# Fitting a helical minibinder to the methyltransferase RlmH

A surface that mixes methionines and leucines with glutamates, serines and exposed backbone poses a chemical problem: a binder must cover the nonpolar groups without leaving the polar ones cut off from both water and hydrogen-bond partners. The target here, the 23S rRNA (pseudouridine(1915)-N(3))-methyltransferase RlmH from Criibacterium bergeronii, presented such a surface.

Target sequence: MNIQIITKRPEEKNMSEVTKEYKKRLSGYCNLKIVEKADSQKAYKIFVNAKNKYITSEDLAKKLSDIMIDGNSDIAFFTGEKPDNTDYDFTLTSLEVSEDMKLCMLLEQIYRAFKINNNEAYHK

Starting minibinder, 89 residues: MYKKFLKLMMKELEEKALSKNASVEDSIEAIEAANLLREFEKALEKNKEKLKDKEFKKKQVEAFKKKFKKIFGKGGEEGEKALEKFLNE

The predicted pose of the binder on its target:
């Protein structure tokens, strides 16, 4: 399973330690890349800045499971601008956050989704 | 209005999450709290009309504070003040 996150701002700065930790946590579930431009046009494309399409962490987990069951091996999340075509759109947050924070919130939600799908405890 | 409180809390959580001086663990806790906050926002939007009832509002705030307590440390003081103000409106 390959996951890309296409973001306006690369992870180079304050966030490198946080994104490194999530890459480590996710390494048992997927191969994660954080990039400015998508590598492939064949990925299942998810836009996270839709209006009024809120989902729960359980809904996201089910969505990821359904995508994989349908035979997709590549998922691309778009946190910046919407590409010409997307396969699924949802609202990550309606609250104003920086692009760096949006990336971090998405990473946490992807990790939580894998924990849910593997019936693993993820309590705070 | 609860959106003002949510905006203040999210801003504080973002500052904690992105701080160069925070440990990775502290940053991750703030990120987890931010996602908990967005879930609370969804709950409030879903129950917008019921928020006119002070008892219902109080129950939502208490449930949020209980769930948030383990994650929400010292860095949420401004958000907590705004939440108390929201509760008393």
């Amino acid at each position: 399973m390959n996951i890309q996150i296409i973001t306006k701002r690369p992870e180079e700065k304050n966030m490198s330690e946080v994104t490194k930790e999530y890459k480590k946590r996710l390494s048992g579930y997927c191969n994660l890349k954080i990039v400015e431009k998508a590598d492939s046009q064949k990925a299942y494309k998810i836009f996270v800045n839709a209006k009024n399409k809120y989902i729960t962490s359980e809904d996201l987990a089910k969505k990821l499971s359904d995508i994989m069951i349908d035979g997709n091996s590549d998922i691309a999340f778009f946190t910046g601008e919407k590409p010409d075509n997307t396969d699924y759109d949802f609202t990550l947050t309606s609250l104003e956050v920086s692009e760096d924070m949006k990336l971090c919130m998405l990473l946490e939600q992807i990790y939580r989704a894998f924990k849910i799908n593997n019936n693993e405890a993820y309590h705070k | 209005m609860y959106k003002k409180f949510l905006k203040l809390m999210m801003k504080e959580l973002e500052e904690k999450a992105l701080s160069k001086n925070a440990s990775v663990e502290d940053s991750i806790e703030a990120i987890e709290a931010a996602n908990l906050l967005r879930e609370f926002e969804k709950a409030l939007e879903k129950n917008k009309e019921k928020l006119k009832d002070k008892e219902f509002k109080k129950k939502q705030v208490e449930a949020f504070k209980k769930k948030f307590k383990k994650i929400f440390g010292k860095g949420g003081e401004e958000g907590e003040k705004a939440l108390e103000k929201f509760l008393n409106e």

Structures and outcomes alike were computed, so each verdict came from a prediction and not an assay.

In the starting design, the binder's first helix lay against target Leu95, Val97 and Met101, while its second ran from target Glu21 past Met105 to Tyr54. Each variant was made from the best design so far and compared with it.

## Lysine 42 to valine

Changing binder lysine 42 to valine was predicted to improve binding. In the second helix, the lysine had rested against target Tyr54 and Ile55 and hydrogen-bonded to the Ile55 backbone. Valine gave up that bond but touched both residues and Thr56 too, suggesting that a compact nonpolar group suited this patch. Val42 was carried forward.

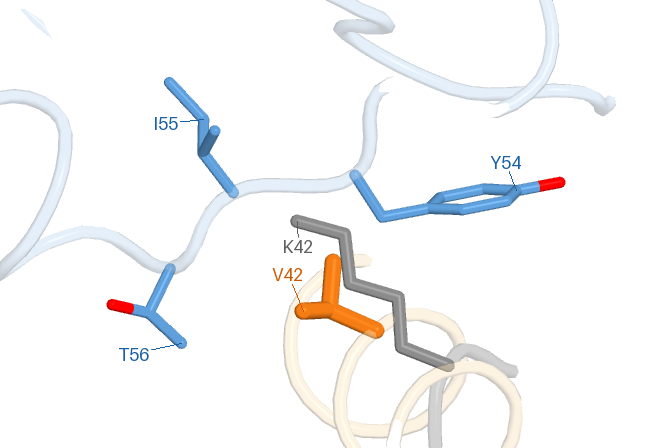
Binder lysine 42 (gray) to valine (orange), with target Tyr54, Ile55 and Thr56 in blue. In every panel, a dashed line is a polar contact in that particular model; only those that persist from model to model count as bonds in the text.

## Lysine 7 to arginine, leucine 18 to valine, valine 24 to leucine, glutamate 45 to phenylalanine

Together, these substitutions were computed to be favorable. Binder Leu24 added target Val18 to its neighbors, and Phe45 reached target Asn52 as well as Tyr54. Binder Val18 kept target Met15, gained Glu12 and lost Asn14 and Asp100, while position 7 still only grazed target Leu95. Better packing may explain the gain, though no single substitution could be credited. All four were kept.

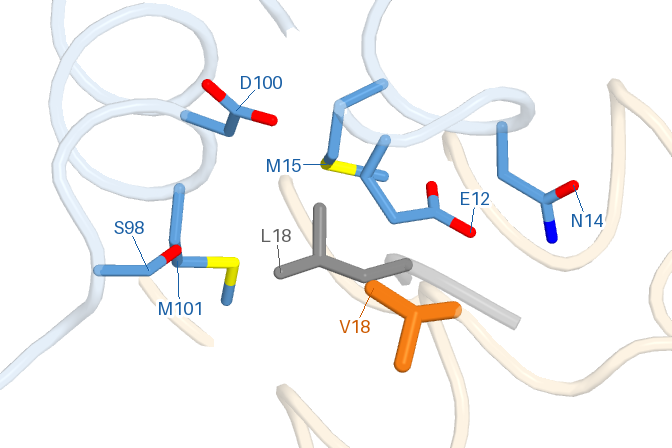
Leucine 18 to valine, with target Glu12, Asn14, Met15 and Asp100.

## Serine 19 to alanine

This substitution left predicted binding about the same. The loop residue bonded to target Asn14 through its backbone, which alanine could do equally well. Ser19 stayed.

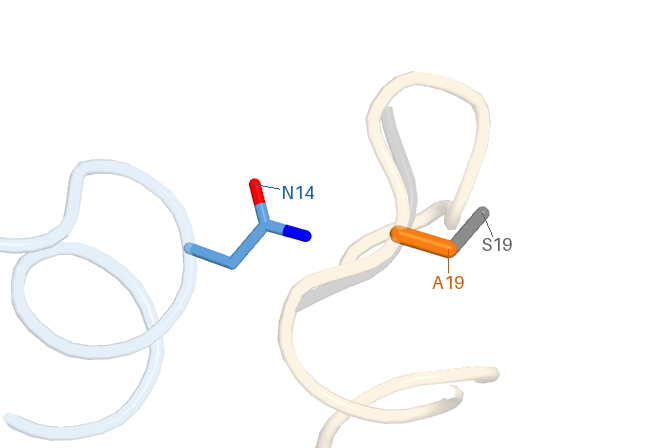
Serine 19 to alanine, beside target Asn14.

## Leucine 24 to aspartate

Predicted binding was weaker with aspartate at position 24. Leucine, early in the second helix, had covered target Glu17, Val18 and Glu21. Aspartate lost that packing and put a negative charge near Glu17, probably adding repulsion. The variant was discarded.

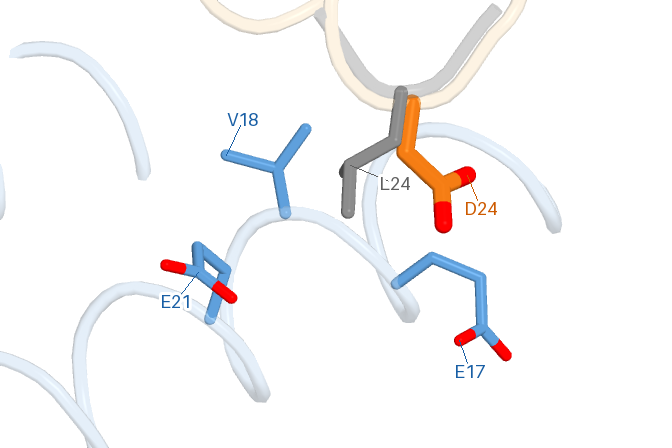
Leucine 24 to aspartate, with target Glu17, Val18 and Glu21.

## Glycine 75 to proline

The predicted effect of proline at position 75 was positive. Neither residue made steady contact with the target, so contacts did not explain the result. Proline restricts backbone motion and may have steadied this binder loop. The variant became the best design so far.

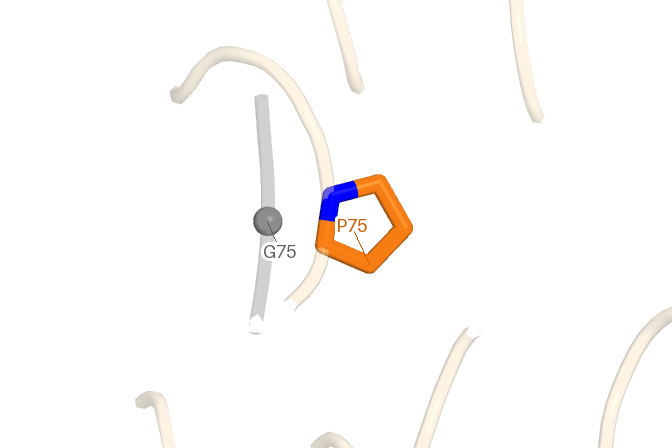
Glycine 75 to proline, with no target residue close enough to draw.

## Glutamate 39 to aspartate

Shortening this second-helix side chain was computed to be neutral. Glutamate had touched target Thr56 and hydrogen-bonded to Ser57, close to the like charge of Glu58. Aspartate instead formed a salt bridge with target Arg112, perhaps an even exchange. Glu39 was retained.

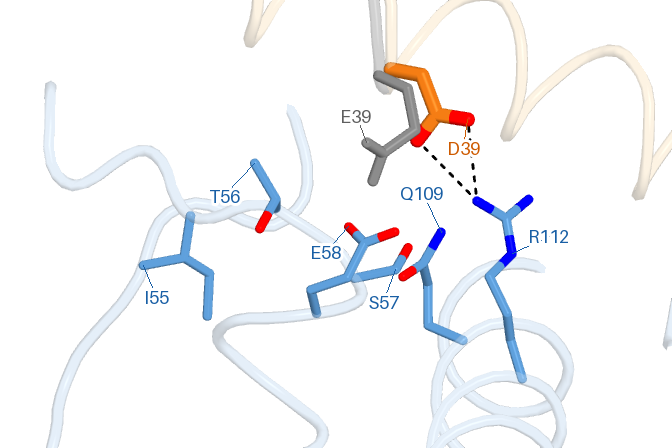
Glutamate 39 to aspartate, with target Thr56, Ser57, Glu58 and Arg112.

## Isoleucine 31 to leucine

Predicted binding hardly changed with leucine at position 31. This second-helix residue kept target Met101 and Cys104 while trading Met15 and Glu108 for Tyr22 and Met105. The largely nonpolar site apparently accepted either shape, and Ile31 remained.

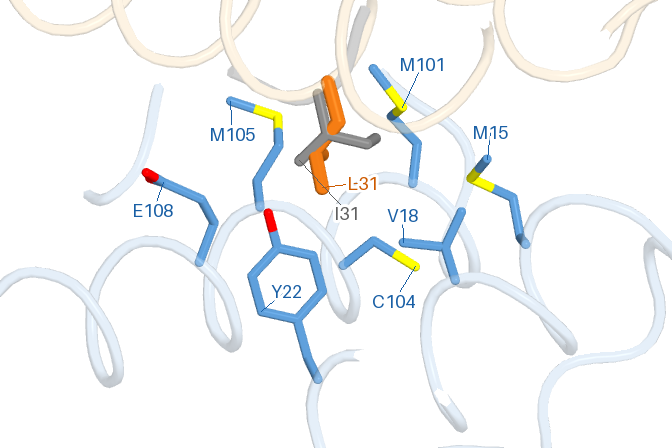
Isoleucine 31 to leucine, among target Met15, Tyr22, Met101, Cys104 and Met105.

## Isoleucine 71 to valine

This substitution had no appreciable predicted effect and was not kept. It trimmed a third-helix side chain that had no lasting target contact before or after.

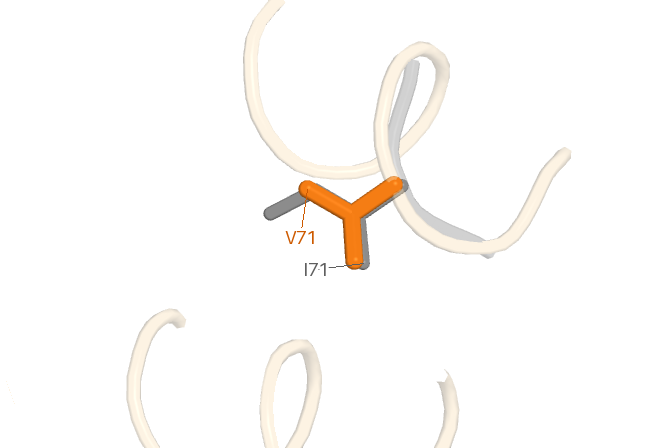
Isoleucine 71 to valine, with no target residue near enough to show.

## Serine 19 to threonine, serine 27 to aspartate, glutamate 39 to isoleucine, glutamate 41 to aspartate

The combination was computed to be strongly unfavorable. Binder positions 19 and 27 lost their hydrogen bonds to target Asn14, and Ile39 lost those to target Ser57. Binder Glu41 had bonded to target Tyr54, Thr93 and Ser94, whereas the shorter aspartate reached only Ser94. Losing polar contacts at both ends of the interface was a plausible cause, but the blame could not be apportioned. None was kept.

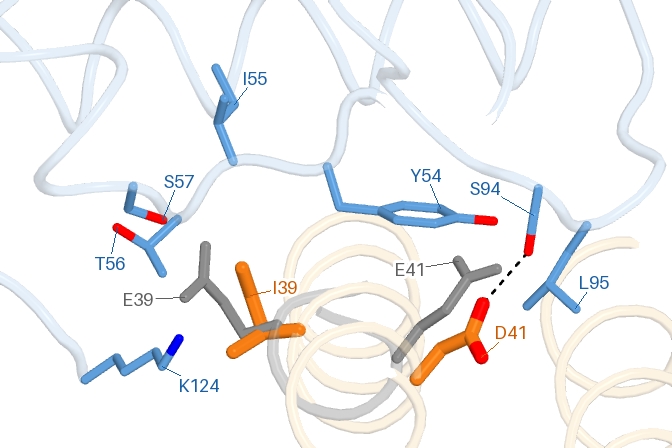
Glutamate 39 to isoleucine and glutamate 41 to aspartate, with target Tyr54, Thr56, Ser57 and Ser94.

## Methionine 9 to phenylalanine, glutamate 39 to aspartate, valine 42 to isoleucine, glutamine 60 to glutamate

The net predicted effect was neutral. Binder Asp39 again paired with target Arg112, and Ile42 held target Tyr54 and Thr56 but not Ile55. Positions 9 and 60 made no steady target contact. A slightly larger branched residue thus seemed tolerable at 42, at least in this company. The set was not adopted.

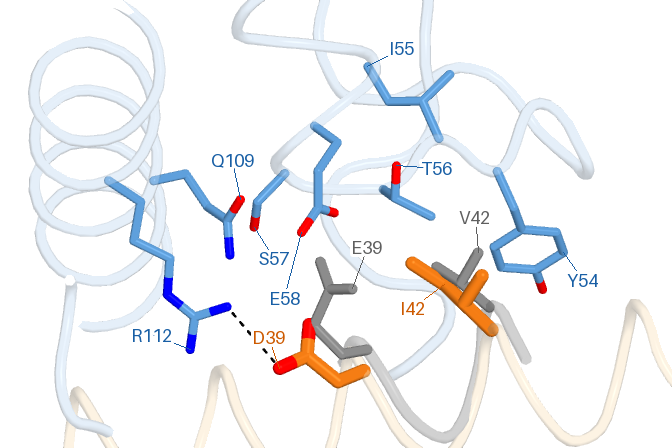
Glutamate 39 to aspartate and valine 42 to isoleucine, with target Tyr54, Ile55, Thr56 and Arg112.

## Methionine 10 to glycine

Removing this first-helix side chain left predicted binding essentially unchanged. Methionine had lain against target Leu95, Val97 and Met105, while glycine merely brushed Val97. New packing by binder Arg7 on target Glu96, and by binder Glu14 on target Val97 and Ser98, may have compensated. Met10 stayed.

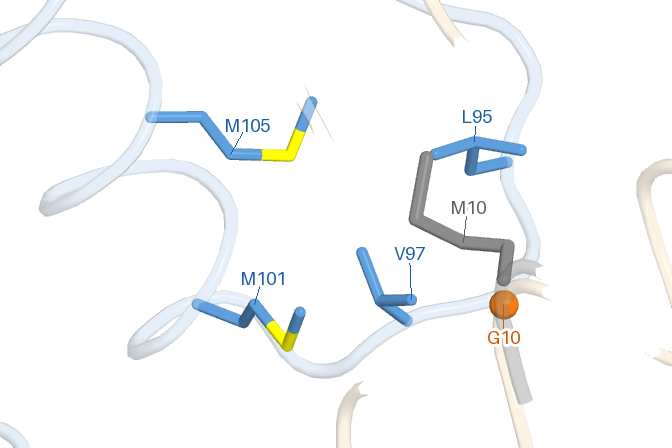
Methionine 10 to glycine, with target Leu95, Val97, Met101 and Met105.

## Isoleucine 31 to lysine

Lysine at position 31 was predicted to impair binding severely. It abandoned target Met15, Met101, Cys104 and Glu108 to lie against target Val18 and Tyr22, hydrogen-bonding to the tyrosine. Since leucine had been tolerated, the likely problem was a charge in a nonpolar site, with no salt bridge to repay the loss of water. Ile31 was retained.

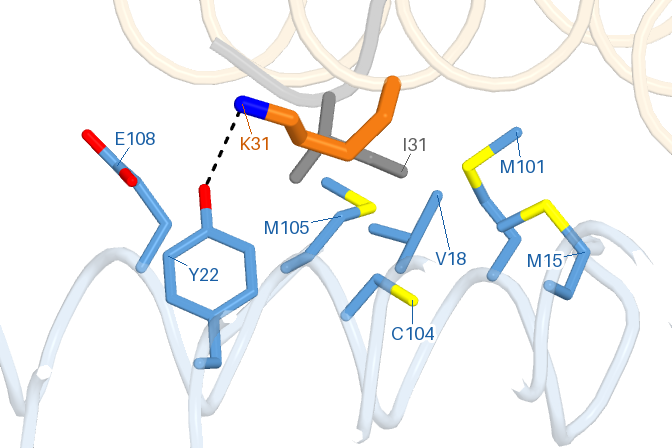
Isoleucine 31 to lysine, among target Met15, Val18, Tyr22, Met101 and Cys104.

## Lysine 67 to aspartate

This charge reversal was computed to be neutral. The third-helix lysine had no steady target partner, whereas aspartate formed a salt bridge with target Lys124. Such a pair at a chain terminus may add little because water competes for both charges. It was not carried forward.

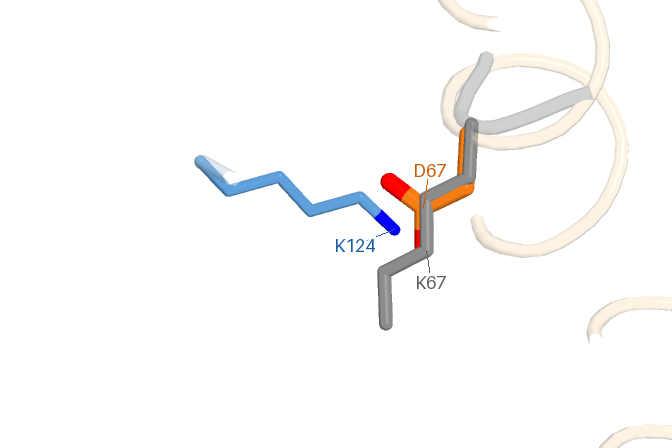
Lysine 67 to aspartate, beside target Lys124.

## Valine 18 to arginine, alanine 30 to leucine, alanine 34 to isoleucine, valine 42 to isoleucine

Predicted binding was far weaker for this variant. Binder Arg18 left target Glu12 and Met15 for a hydrogen bond to Ser98 and a salt bridge with Asp100. Binder Ile34 added target Met101, Ile42 lost target Ile55, and Leu30 made no steady contact. Elsewhere, binder Met10 lost target Met105, and binder Ala17 and Ser27 lost their bonds to target Asn14.

Added bulk may have disturbed the fit. Ile42 had been tolerated in another combination, which cast suspicion on the other substitutions without singling one out. All were dropped.

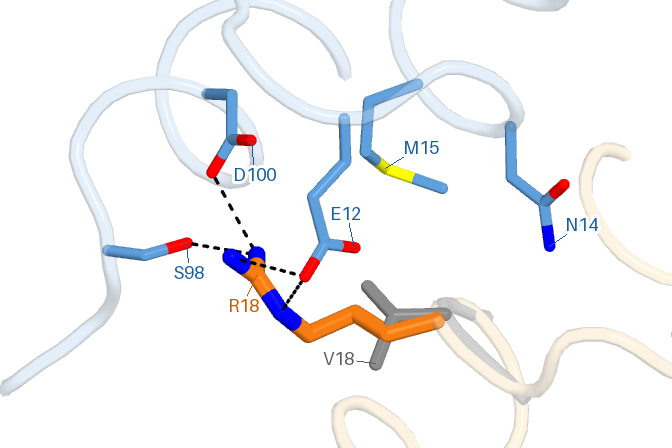
Valine 18 to arginine, with target Glu12, Met15, Ser98 and Asp100.

## Valine 18 to isoleucine, phenylalanine 45 to glutamate, glutamine 60 to leucine, glycine 76 to leucine

These substitutions together made little difference to predicted binding. Binder Ile18 preserved the packing on target Glu12 and Met15, and Glu45 kept target Tyr54 but lost Asn52. Positions 60 and 76 had no lasting target contact. The ring at 45 therefore seemed dispensable, unless another change masked its loss. The best design so far stood.

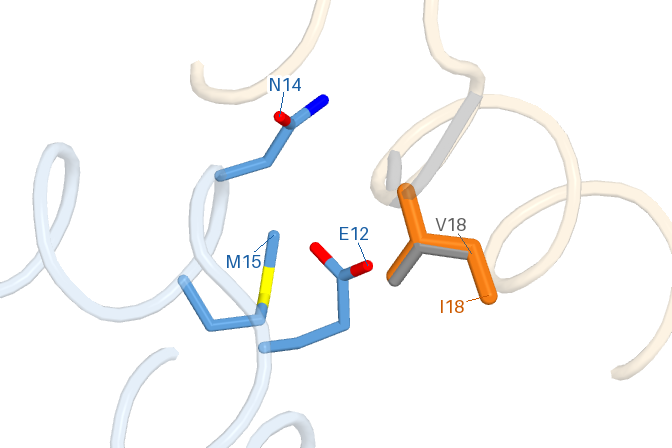
Valine 18 to isoleucine, with target Glu12, Asn14 and Met15.

## Glutamate 39 to lysine

The predicted effect of lysine at position 39 was negligible. It gave up the contacts with target Thr56 and Ser57 and found no steady replacement. Those contacts may have been worth little, or relief of repulsion from target Glu58 may have offset their loss. Glu39 stayed.

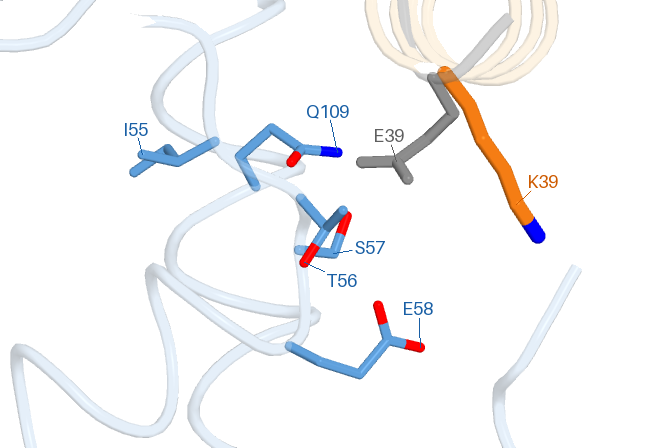
Glutamate 39 to lysine, with target Thr56, Ser57 and Glu58.

## Leucine 13 to phenylalanine

Phenylalanine at position 13 was computed to be unfavorable. Both residues only skimmed target Met101, so the contacts offered no clear explanation. The ring may have fitted poorly into the packing around the binder's first helix. Leu13 was retained.

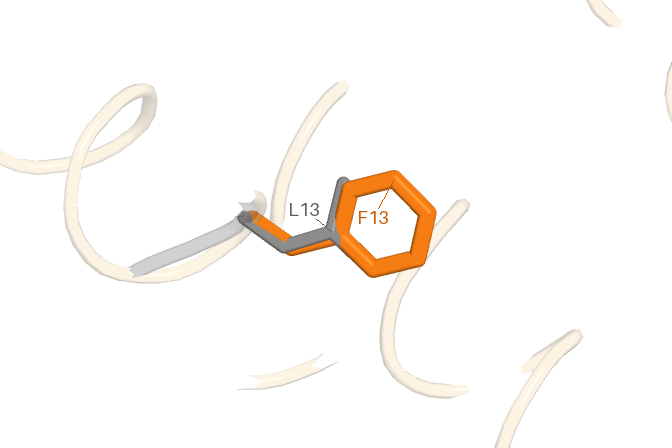
Leucine 13 to phenylalanine, with no target residue close enough to draw.

## The resulting design

The best design overall combined lysine 7 to arginine, leucine 18 to valine, valine 24 to leucine, lysine 42 to valine, glutamate 45 to phenylalanine and glycine 75 to proline. Its predicted binding was far stronger than that of the starting design, and its interface was modelled with confidence.

Final sequence: MYKKFLRLMMKELEEKAVSKNASLEDSIEAIEAANLLREFEVALFKNKEKLKDKEFKKKQVEAFKKKFKKIFGKPGEEGEKALEKFLNE

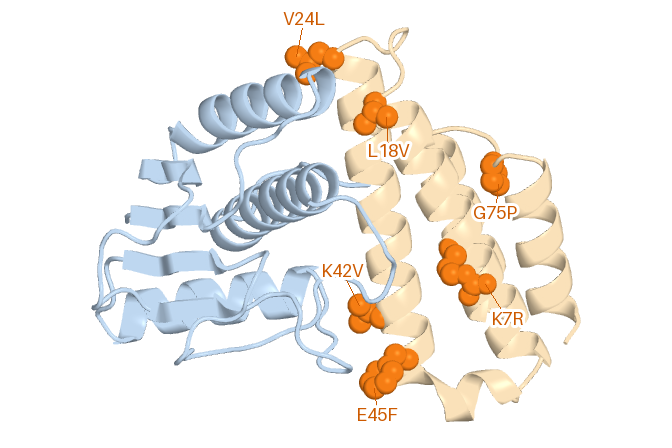
The final complex, with the target pale blue, the binder pale orange and the side chains that differ from the start as orange spheres.

## What this target wants from a binder

The predictions favored aliphatic side chains along the binder's second helix: isoleucine or leucine at 31 against target Met101 and Cys104, leucine at 24 against target Val18, and valine at 42 against target Tyr54 to Thr56. Combined substitutions suggested, less firmly, valine or isoleucine at binder position 18, a small residue at 34, glutamate at 41, and intact hydrogen bonds to target Asn14. Away from the interface, proline was favored at 75.

Binder Glu14, Asn35 and Arg38 hydrogen-bonded to target Ser98, Glu108 and Gln109, respectively, but were never varied. Binder positions 10 and 39 tolerated substantial change despite their contacts.

The predictions argued against lysine at binder position 31, aspartate at 24 beside the target's glutamates, and phenylalanine at 13. New salt bridges at the margins brought no predicted gain, so they are not expected to replace nonpolar packing.